# Tuning a nanobody against a plasmid-related protein

The target was a plasmid-related protein from Pseudomonadota, possibly a single domain of it. Its binding site spanned a largely nonpolar loop, the flanking helices and arginine-bearing strands.

Target sequence: MTTEEQLLERYGPLLSLTDLSELLKRSPDGLRISLQSQSEFAVKWNAAKRKVGRRVYFRATDVAGLIDEA

Starting nanobody: QVQLVESGGGMVQPGGSLRLSCAASGFTLSDYLLSWVRRAPGKGPEWVSTILDGNDDTYYADSVKGRFTISRDNAKNTLYLQMNSLKPEDTALYYCARPNHESASFYSFAYWGQGTQVTVSS

Predicted structure:
Amino acid sequence: MTTEEQLLERYGPLLSLTDLSELLKRSPDGLRISLQSQSEFAVKWNAAKRKVGRRVYFRATDVAGLIDEA
Amino acid sequence: QVQLVESGGGMVQPGGSLRLSCAASGFTLSDYLLSWVRRAPGKGPEWVSTILDGNDDTYYADSVKGRFTISRDNAKNTLYLQMNSLKPEDTALYYCARPNHESASFYSFAYWGQGTQVTVSS
């Protein structure tokens, strides 16, 4: 079972910031701050980000790719 | 009060089509992602499709790609699922669902409709 298949089974096509923080074993506030930086981490992971209104989600497909690259 | 009401289900032969509707009230449709989830008899929930923003920001399970189309009309606060080329395997109770504030996971959906039954039999 691929990383993408596991994420789709557990979360569906999108993860919230909270979902992502649990997956990456980071606090939600810590993750939010990291994503606001100009780091390589922030550039890569913000590319997976999608907004709906004022809510932020991350595409499971992109998250799976980033996990597999690390 | 948040409410989701599904309709449009019915009995159809294999190869047929149905259009499901989900009337939403109590929230602004464009502030949330919206999903269709189905539950076949004796099975757990299966994610079908999700729409984020506008009718071109859509996602589908592999089992329905090319056959189902999710869309929404924000003016009518209504979500749709156009189902074409239906198969017996599509037989299920279909729900529209909205996530809670803190999670996009359909296992932690905060709001569901009552569901609308789709039966595909020869």

Initially, the binder's CDR3 lay along target Glu9 to Asp19, while CDR1 and CDR2 reached target Pro13, Leu14 and the strands. Numbering is sequential along each chain, not an antibody scheme. All structures and binding outcomes were computed, not measured. Each candidate was made from the running best and compared with it.

## Candidate 1: p.Asp31Glu + p.Thr50Val

In CDR1, Asp31 hydrogen-bonded through its backbone to target Arg55, and in CDR2, Thr50 rested against target Pro13. The candidate ranked worse than the start. It could not be placed reliably on the target, so contacts offered no explanation.

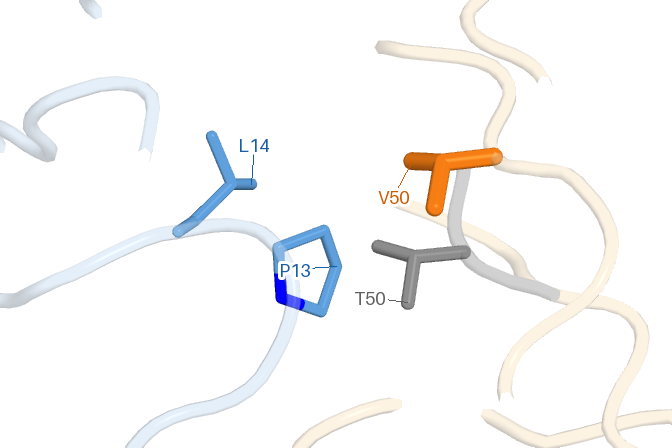
The p.Thr50Val change near target Pro13 and Leu14, with the old side chain gray, the new one orange and target residues blue. Here and below, any dashes link polar atoms that lie close in one sampled model; only those that persist from model to model count as bonds in the text.

## Candidate 2: p.His101Asp + p.Tyr107Arg

In CDR3, His101 grazed target Arg55, while Tyr107 hydrogen-bonded to the target's Glu9 backbone and leaned on its Arg10. This pair ranked far better and became the running best. Asp101 formed a salt bridge with target Arg55, Arg107 kept the Glu9 bond, and binder Phe106 gained a backbone-to-backbone hydrogen bond with target Tyr11. Better charge matching probably helped, though neither change was tested alone.

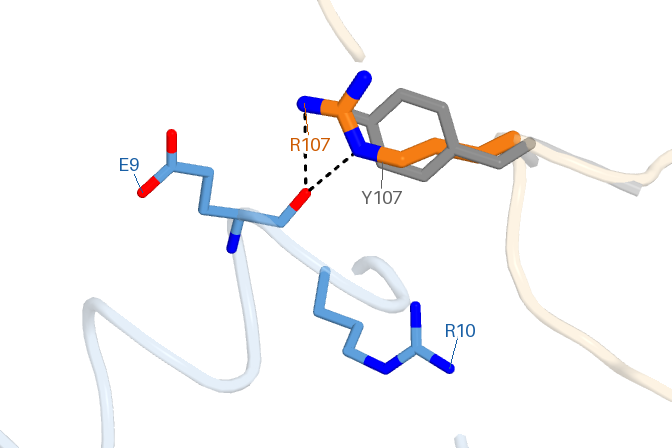
The p.Tyr107Arg change beside target Glu9 and Arg10.

## Candidate 3: p.Thr50Phe + p.Tyr59Met

Both CDR2 residues touched target Pro13, and Tyr59 also met target Leu14. Predicted binding was far worse, with no dependable pose. Phenylalanine may have crowded the proline, or the tyrosine ring may have been missed.

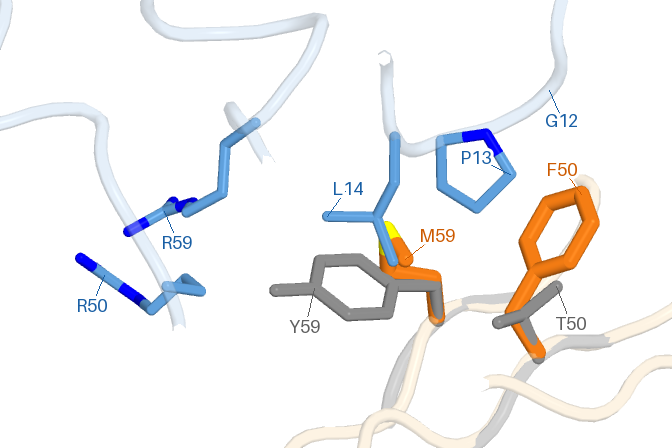
The p.Thr50Phe + p.Tyr59Met variant laid onto the earlier pose, near target Pro13 and Leu14.

## Candidate 4: p.Glu102Arg + p.Phe106Leu

The backbone of binder Glu102 bonded to target Ser16 and Thr18, while Phe106 lay against target Tyr11 and Gly12, pairing backbones with the former. The candidate ranked far worse. Its placement was uncertain, and either the charge reversal or the lost ring could have been responsible.

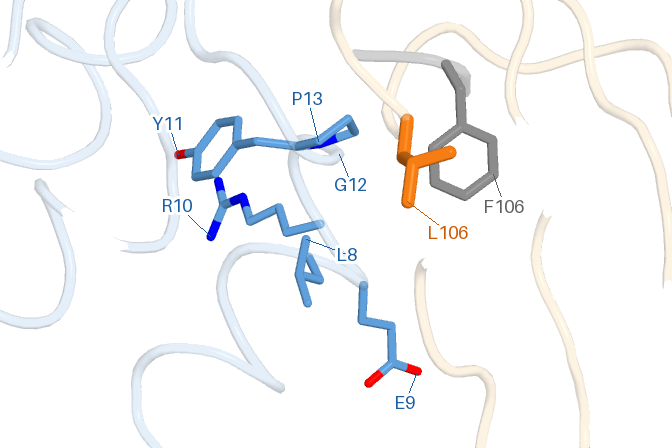
The p.Phe106Leu change near target Tyr11, Gly12 and Pro13.

## Candidate 5: p.Arg107Asp

Binder Arg107 donated a hydrogen bond to the backbone of target Glu9. Aspartate was predicted to impair binding greatly. It formed a salt bridge with target Arg10, but packing against target Leu14, Leu15 and Tyr57 diminished elsewhere. The new ion pair seemingly came with a shift away from that nonpolar surface.

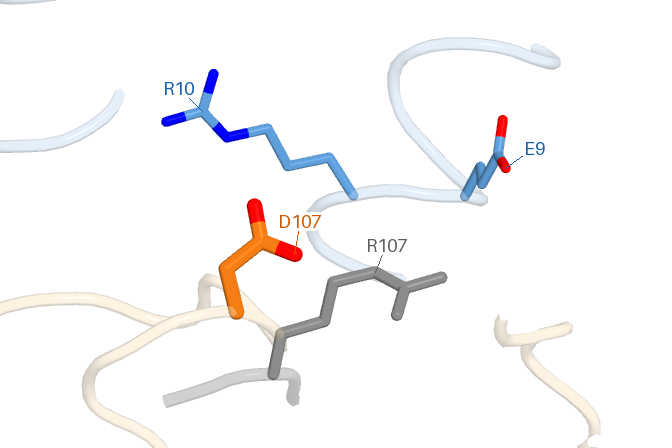
The p.Arg107Asp change beside target Glu9 and Arg10.

## Candidate 6: p.Tyr59Thr

Binder Tyr59 covered target Pro13 and Leu14. With threonine, the design ranked far worse. No reliable pose emerged, but so short a side chain probably could not replace the ring's broad contact.

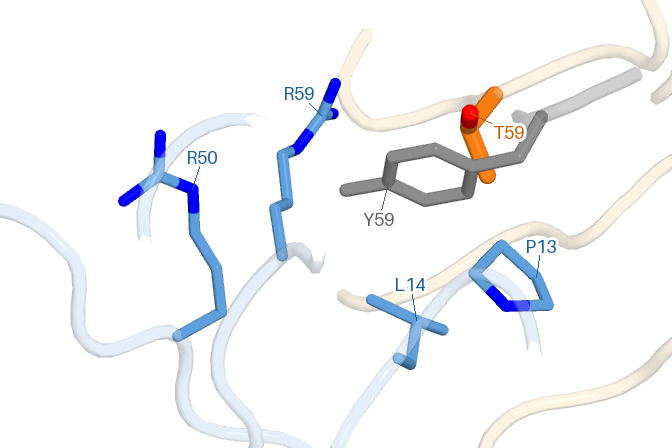
The p.Tyr59Thr change near target Pro13, Leu14, Arg50 and Arg59.

## Candidate 7: p.Asp57Glu + p.Ser105Met

Asp57 in CDR2 brushed target Arg50, while Ser105 in CDR3 bonded to the target's Arg10 backbone and touched its Tyr11. The ranking was essentially unchanged, and the running best stayed. Glu57 formed salt bridges with target Arg50 and Arg59, while Met105 kept the Tyr11 contact without the hydrogen bond. Gains and losses may have cancelled.

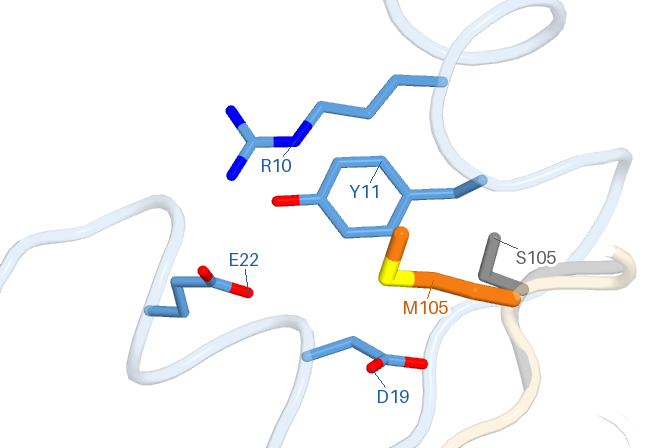
The p.Ser105Met change among target Arg10, Tyr11, Asp19 and Glu22.

## Candidate 8: p.Ser105Ala

This change removed the hydroxyl of binder Ser105, which sat against target Tyr11 and bonded to the Arg10 backbone. It was predicted to improve binding and was carried forward. Ala105 still touched Tyr11, and its backbone now bonded to target Asp19. The hydroxyl was apparently dispensable, and a methyl group may have let the loop settle more favorably.

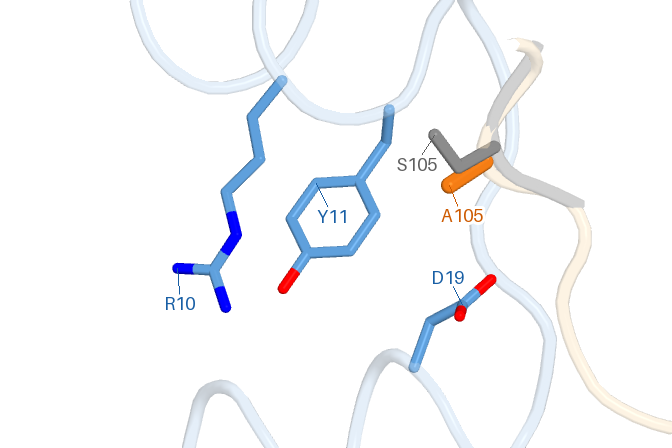
The p.Ser105Ala change near target Arg10, Tyr11 and Asp19.

## Candidate 9: p.Ala105Asp + p.Arg107Gln

Binder Ala105 contacted target Tyr11 and Asp19, and Arg107 held the target's Glu9 backbone. The pair ranked far worse and gave no trustworthy pose. Making CDR3 more negative beside acidic target residues was a plausible cause.

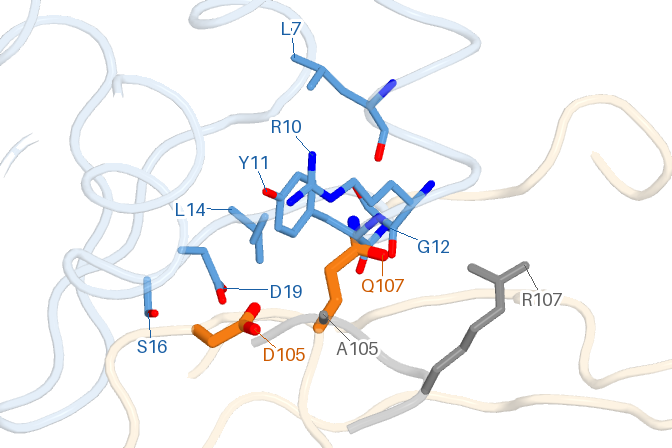
The p.Ala105Asp + p.Arg107Gln variant laid onto the earlier pose, near target Arg10, Tyr11 and Asp19.

## Candidate 10: p.Leu33Ile + p.Ser103Thr

Leu33 in CDR1 nestled against target Leu14 and Tyr57, and Ser103 in CDR3 hydrogen-bonded to target Asp19. The candidate was predicted to bind far worse. Both changes added branching near the backbone, but without a credible pose the cause remained open.

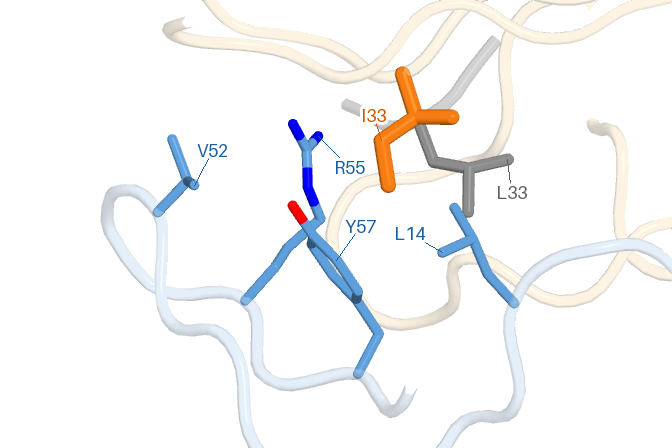
The p.Leu33Ile change near target Leu14, Val52, Arg55 and Tyr57.

## Candidate 11: p.Leu29Phe + p.Ser103Thr

Leu29 in CDR1 had no consistent target contact, while binder Ser103 bonded to target Asp19. This combination ranked better and became the running best. Thr103 kept the bond, and Phe29 made no stable contact either. Binder Asp53 gained packing against target Val52, and binder Ala104 took over from Leu33 against target Leu14, suggesting a subtle repositioning. Neither change could be credited alone, but the shared threonine pointed to Ile33 as the likelier problem in candidate 10.

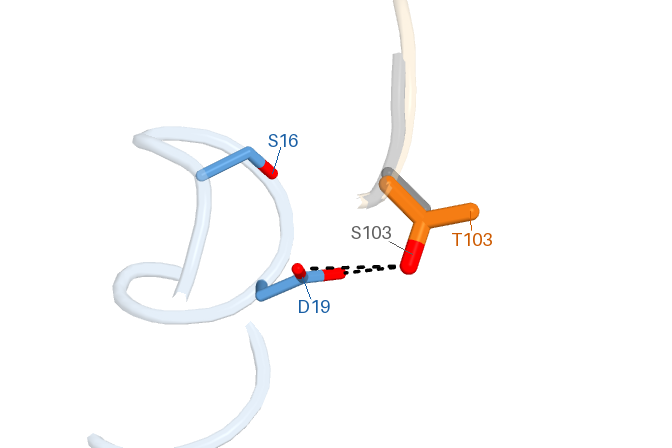
The p.Ser103Thr change beside target Ser16 and Asp19.

## Candidate 12: p.Leu52Gln + p.Asp57Thr

In CDR2, Leu52 lay against target Arg50 and Val52, and Asp57 now formed a salt bridge with that arginine. Replacing both was predicted to impair binding severely. Gln52 retained only the Val52 contact, Thr57 had no lasting partner, and CDR3 lost contacts too. The original nonpolar and acidic pair probably helped seat the whole binder.

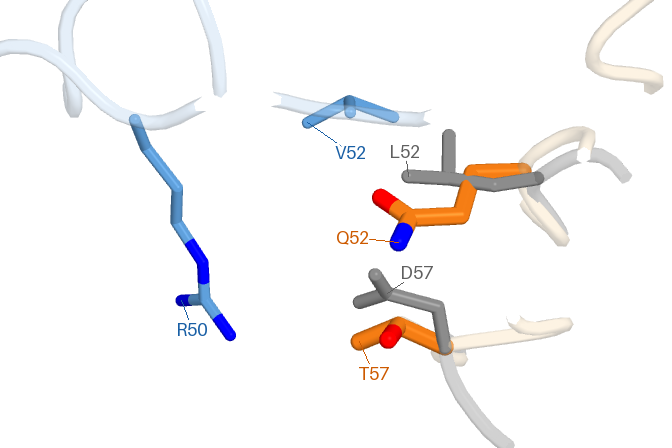
The p.Leu52Gln + p.Asp57Thr changes near target Arg50 and Val52, with the old binder laid onto the new pose.

## Candidate 13: p.Glu102Asp

Binder Glu102 used its backbone to bond with target Ser16 and Thr18. The shorter acid ranked about the same and was not kept. Those bonds persisted, presumably because they depended little on side-chain length.

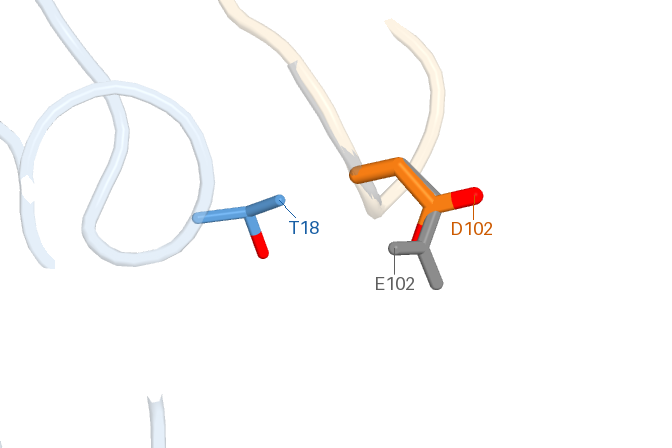
The p.Glu102Asp change beside target Thr18.

## Candidate 14: p.Ala104Tyr + p.Phe106Tyr

Binder Ala104 sat among target Leu14, Leu15 and Tyr57, its backbone bonded to Asp19, while Phe106 engaged target Tyr11. The double change ranked far worse. Tyr104 lay against target Thr18 instead, Tyr106 only skimmed target Asp19, and neighboring CDR3 hydrogen bonds vanished. Added bulk likely displaced the loop.

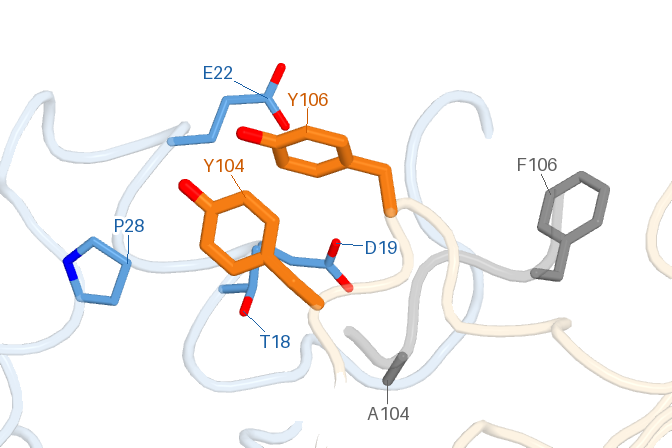
The p.Ala104Tyr + p.Phe106Tyr changes near target Thr18 and Asp19, with the old binder laid onto the new pose.

## Candidate 15: p.Tyr59Met + p.Arg107His

Binder Tyr59 touched target Pro13 and Arg59, and Arg107 held target Glu9 by both a backbone hydrogen bond and a salt bridge. Predicted binding was worse. Met59 packed against target Pro13 and Leu14, but His107 made only glancing contact with target Arg10 and Tyr11. Losing the hold on Glu9 may have mattered, though methionine could have contributed.

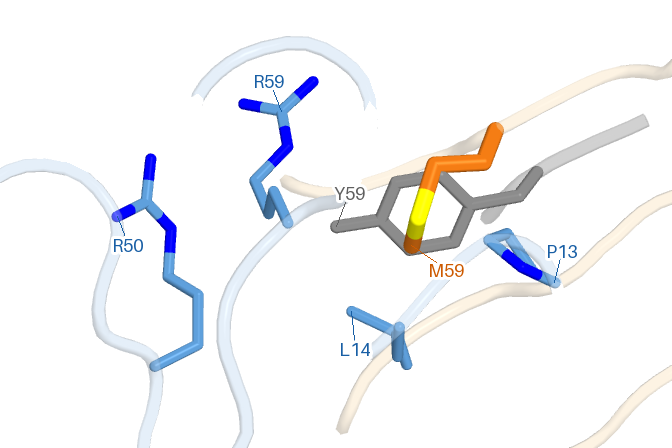
The p.Tyr59Met change near target Pro13, Leu14, Arg50 and Arg59.

## Candidate 16: p.Tyr32Phe + p.Ala105Asp

Tyr32 in CDR1 lay against target Arg55 and hydrogen-bonded to it, while binder Ala105 touched target Tyr11. The result ranked far worse. Phe32, lacking the hydroxyl, scarcely reached Arg55, and Asp105 sat close to target Asp19. Both the missing bond and repulsion between the acids were plausible costs.

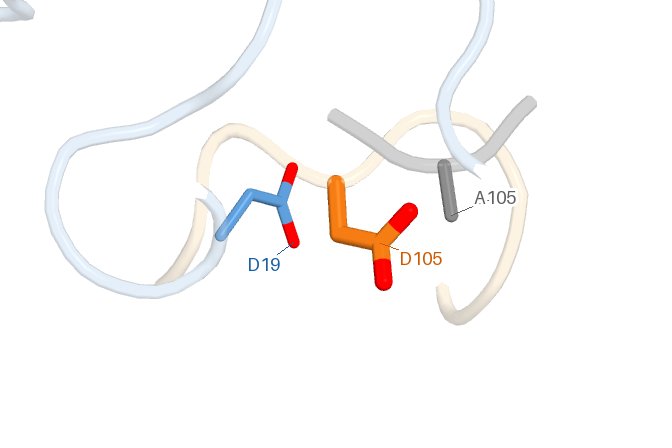
The p.Ala105Asp change beside target Asp19, with the old binder laid onto the new pose.

## Candidate 17: p.Ala104Arg

The methyl group of binder Ala104 fitted against target Leu14, Leu15 and Tyr57. With arginine, the design was predicted to bind far worse. Arg104 formed salt bridges with target Asp19 and Glu22 but left the nonpolar patch, and binder Glu102 and Thr103 lost their respective bonds to target Ser16 and Asp19. The patch apparently had little room for a long, charged side chain.

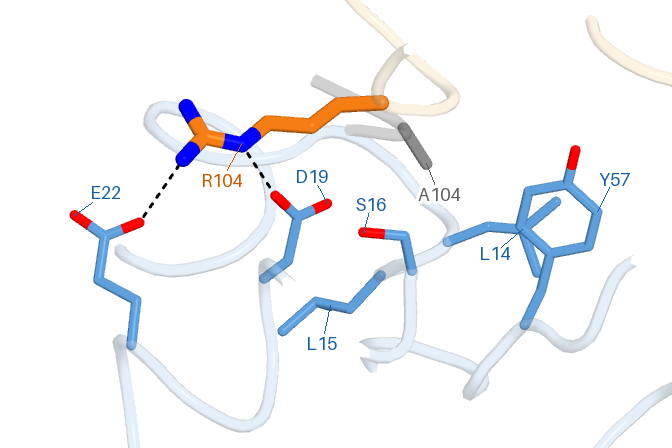
The p.Ala104Arg change among target Leu14, Leu15, Asp19, Glu22 and Tyr57.

## Candidate 18: p.Asp101Glu + p.Phe106Ile

Binder Asp101 paired with target Arg55, and Phe106 met target Tyr11 through both packing and a backbone bond. The candidate ranked worse. Glu101 kept the salt bridge and Ile106 the backbone bond, but the packing disappeared, as did binder Arg107's bond to the target's Glu9 backbone. This suggested, without isolating it, a role for the aromatic ring.

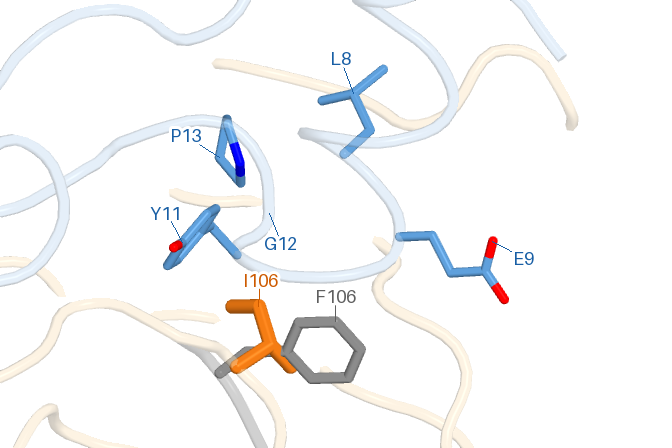
The p.Phe106Ile change near target Glu9, Tyr11 and Gly12.

## Candidate 19: p.Thr50Ile + p.Ala104Tyr

Binder Thr50 touched target Pro13, and Ala104 occupied the target's Leu14, Leu15 and Tyr57 patch. Together, the changes were predicted to impair binding greatly. Ile50 still met Pro13, but Tyr104 found no stable contact, and CDR3 lost hydrogen bonds to target Tyr11 and Asp19. Bulk at binder position 104 again seemed the likelier cause.

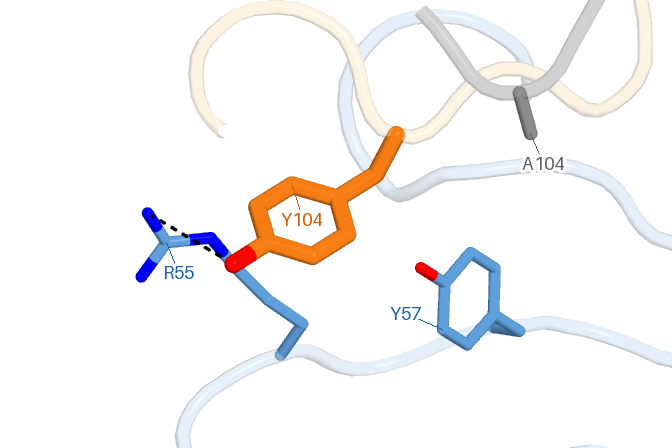
The p.Ala104Tyr change with target Arg55 and Tyr57, the old binder laid onto the new pose.

## The final design

Candidate 11 was the overall best, carrying p.Leu29Phe + p.His101Asp + p.Ser103Thr + p.Ser105Ala + p.Tyr107Arg. It ranked far better than the start, and its interface was predicted with confidence.

Final sequence: QVQLVESGGGMVQPGGSLRLSCAASGFTFSDYLLSWVRRAPGKGPEWVSTILDGNDDTYYADSVKGRFTISRDNAKNTLYLQMNSLKPEDTALYYCARPNDETAAFRSFAYWGQGTQVTVSS

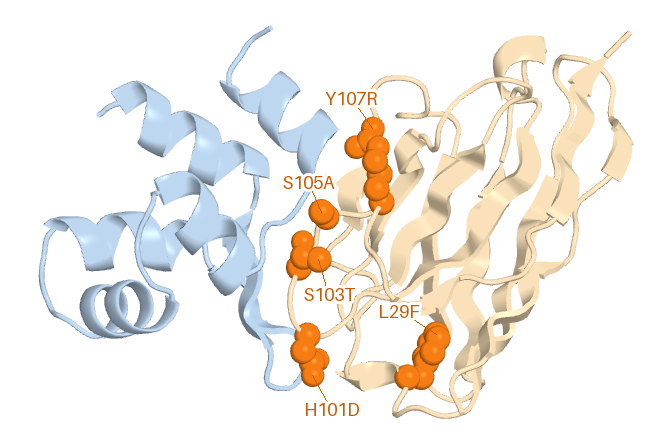
The whole final complex, with the target pale blue, the binder pale orange and side chains that differ from the start as orange spheres.

## What this target wants from a binder

The predictions favored a closely fitting CDR3 with complementary charges at either end: Asp101 facing target Arg55, and Arg107 facing target Glu9. Between them, the best design used the backbone of position 102 to hold target Ser16 and Thr18, and a hydroxyl at 103 to reach target Asp19. Alanine suited the nonpolar patch at 104, while alanine at 105 and phenylalanine at 106 suited target Tyr11.

Outside CDR3, the favored design kept Trp47, Thr50 and aromatic Tyr59 around target Pro13. Binder Tyr32 bonded to target Arg55, Leu33 and Leu52 supplied nonpolar contact with the strands, and acidic Asp57 paired with target Arg50. Many of these positions were tested only in pairs, and Trp47 not at all.

The predictions disfavored bulk at binder position 104, aspartate at 107 and threonine at 59, and probably also aspartate at 105 and isoleucine at 33. New salt bridges did not compensate when they came at the expense of close packing and the existing hydrogen bonds.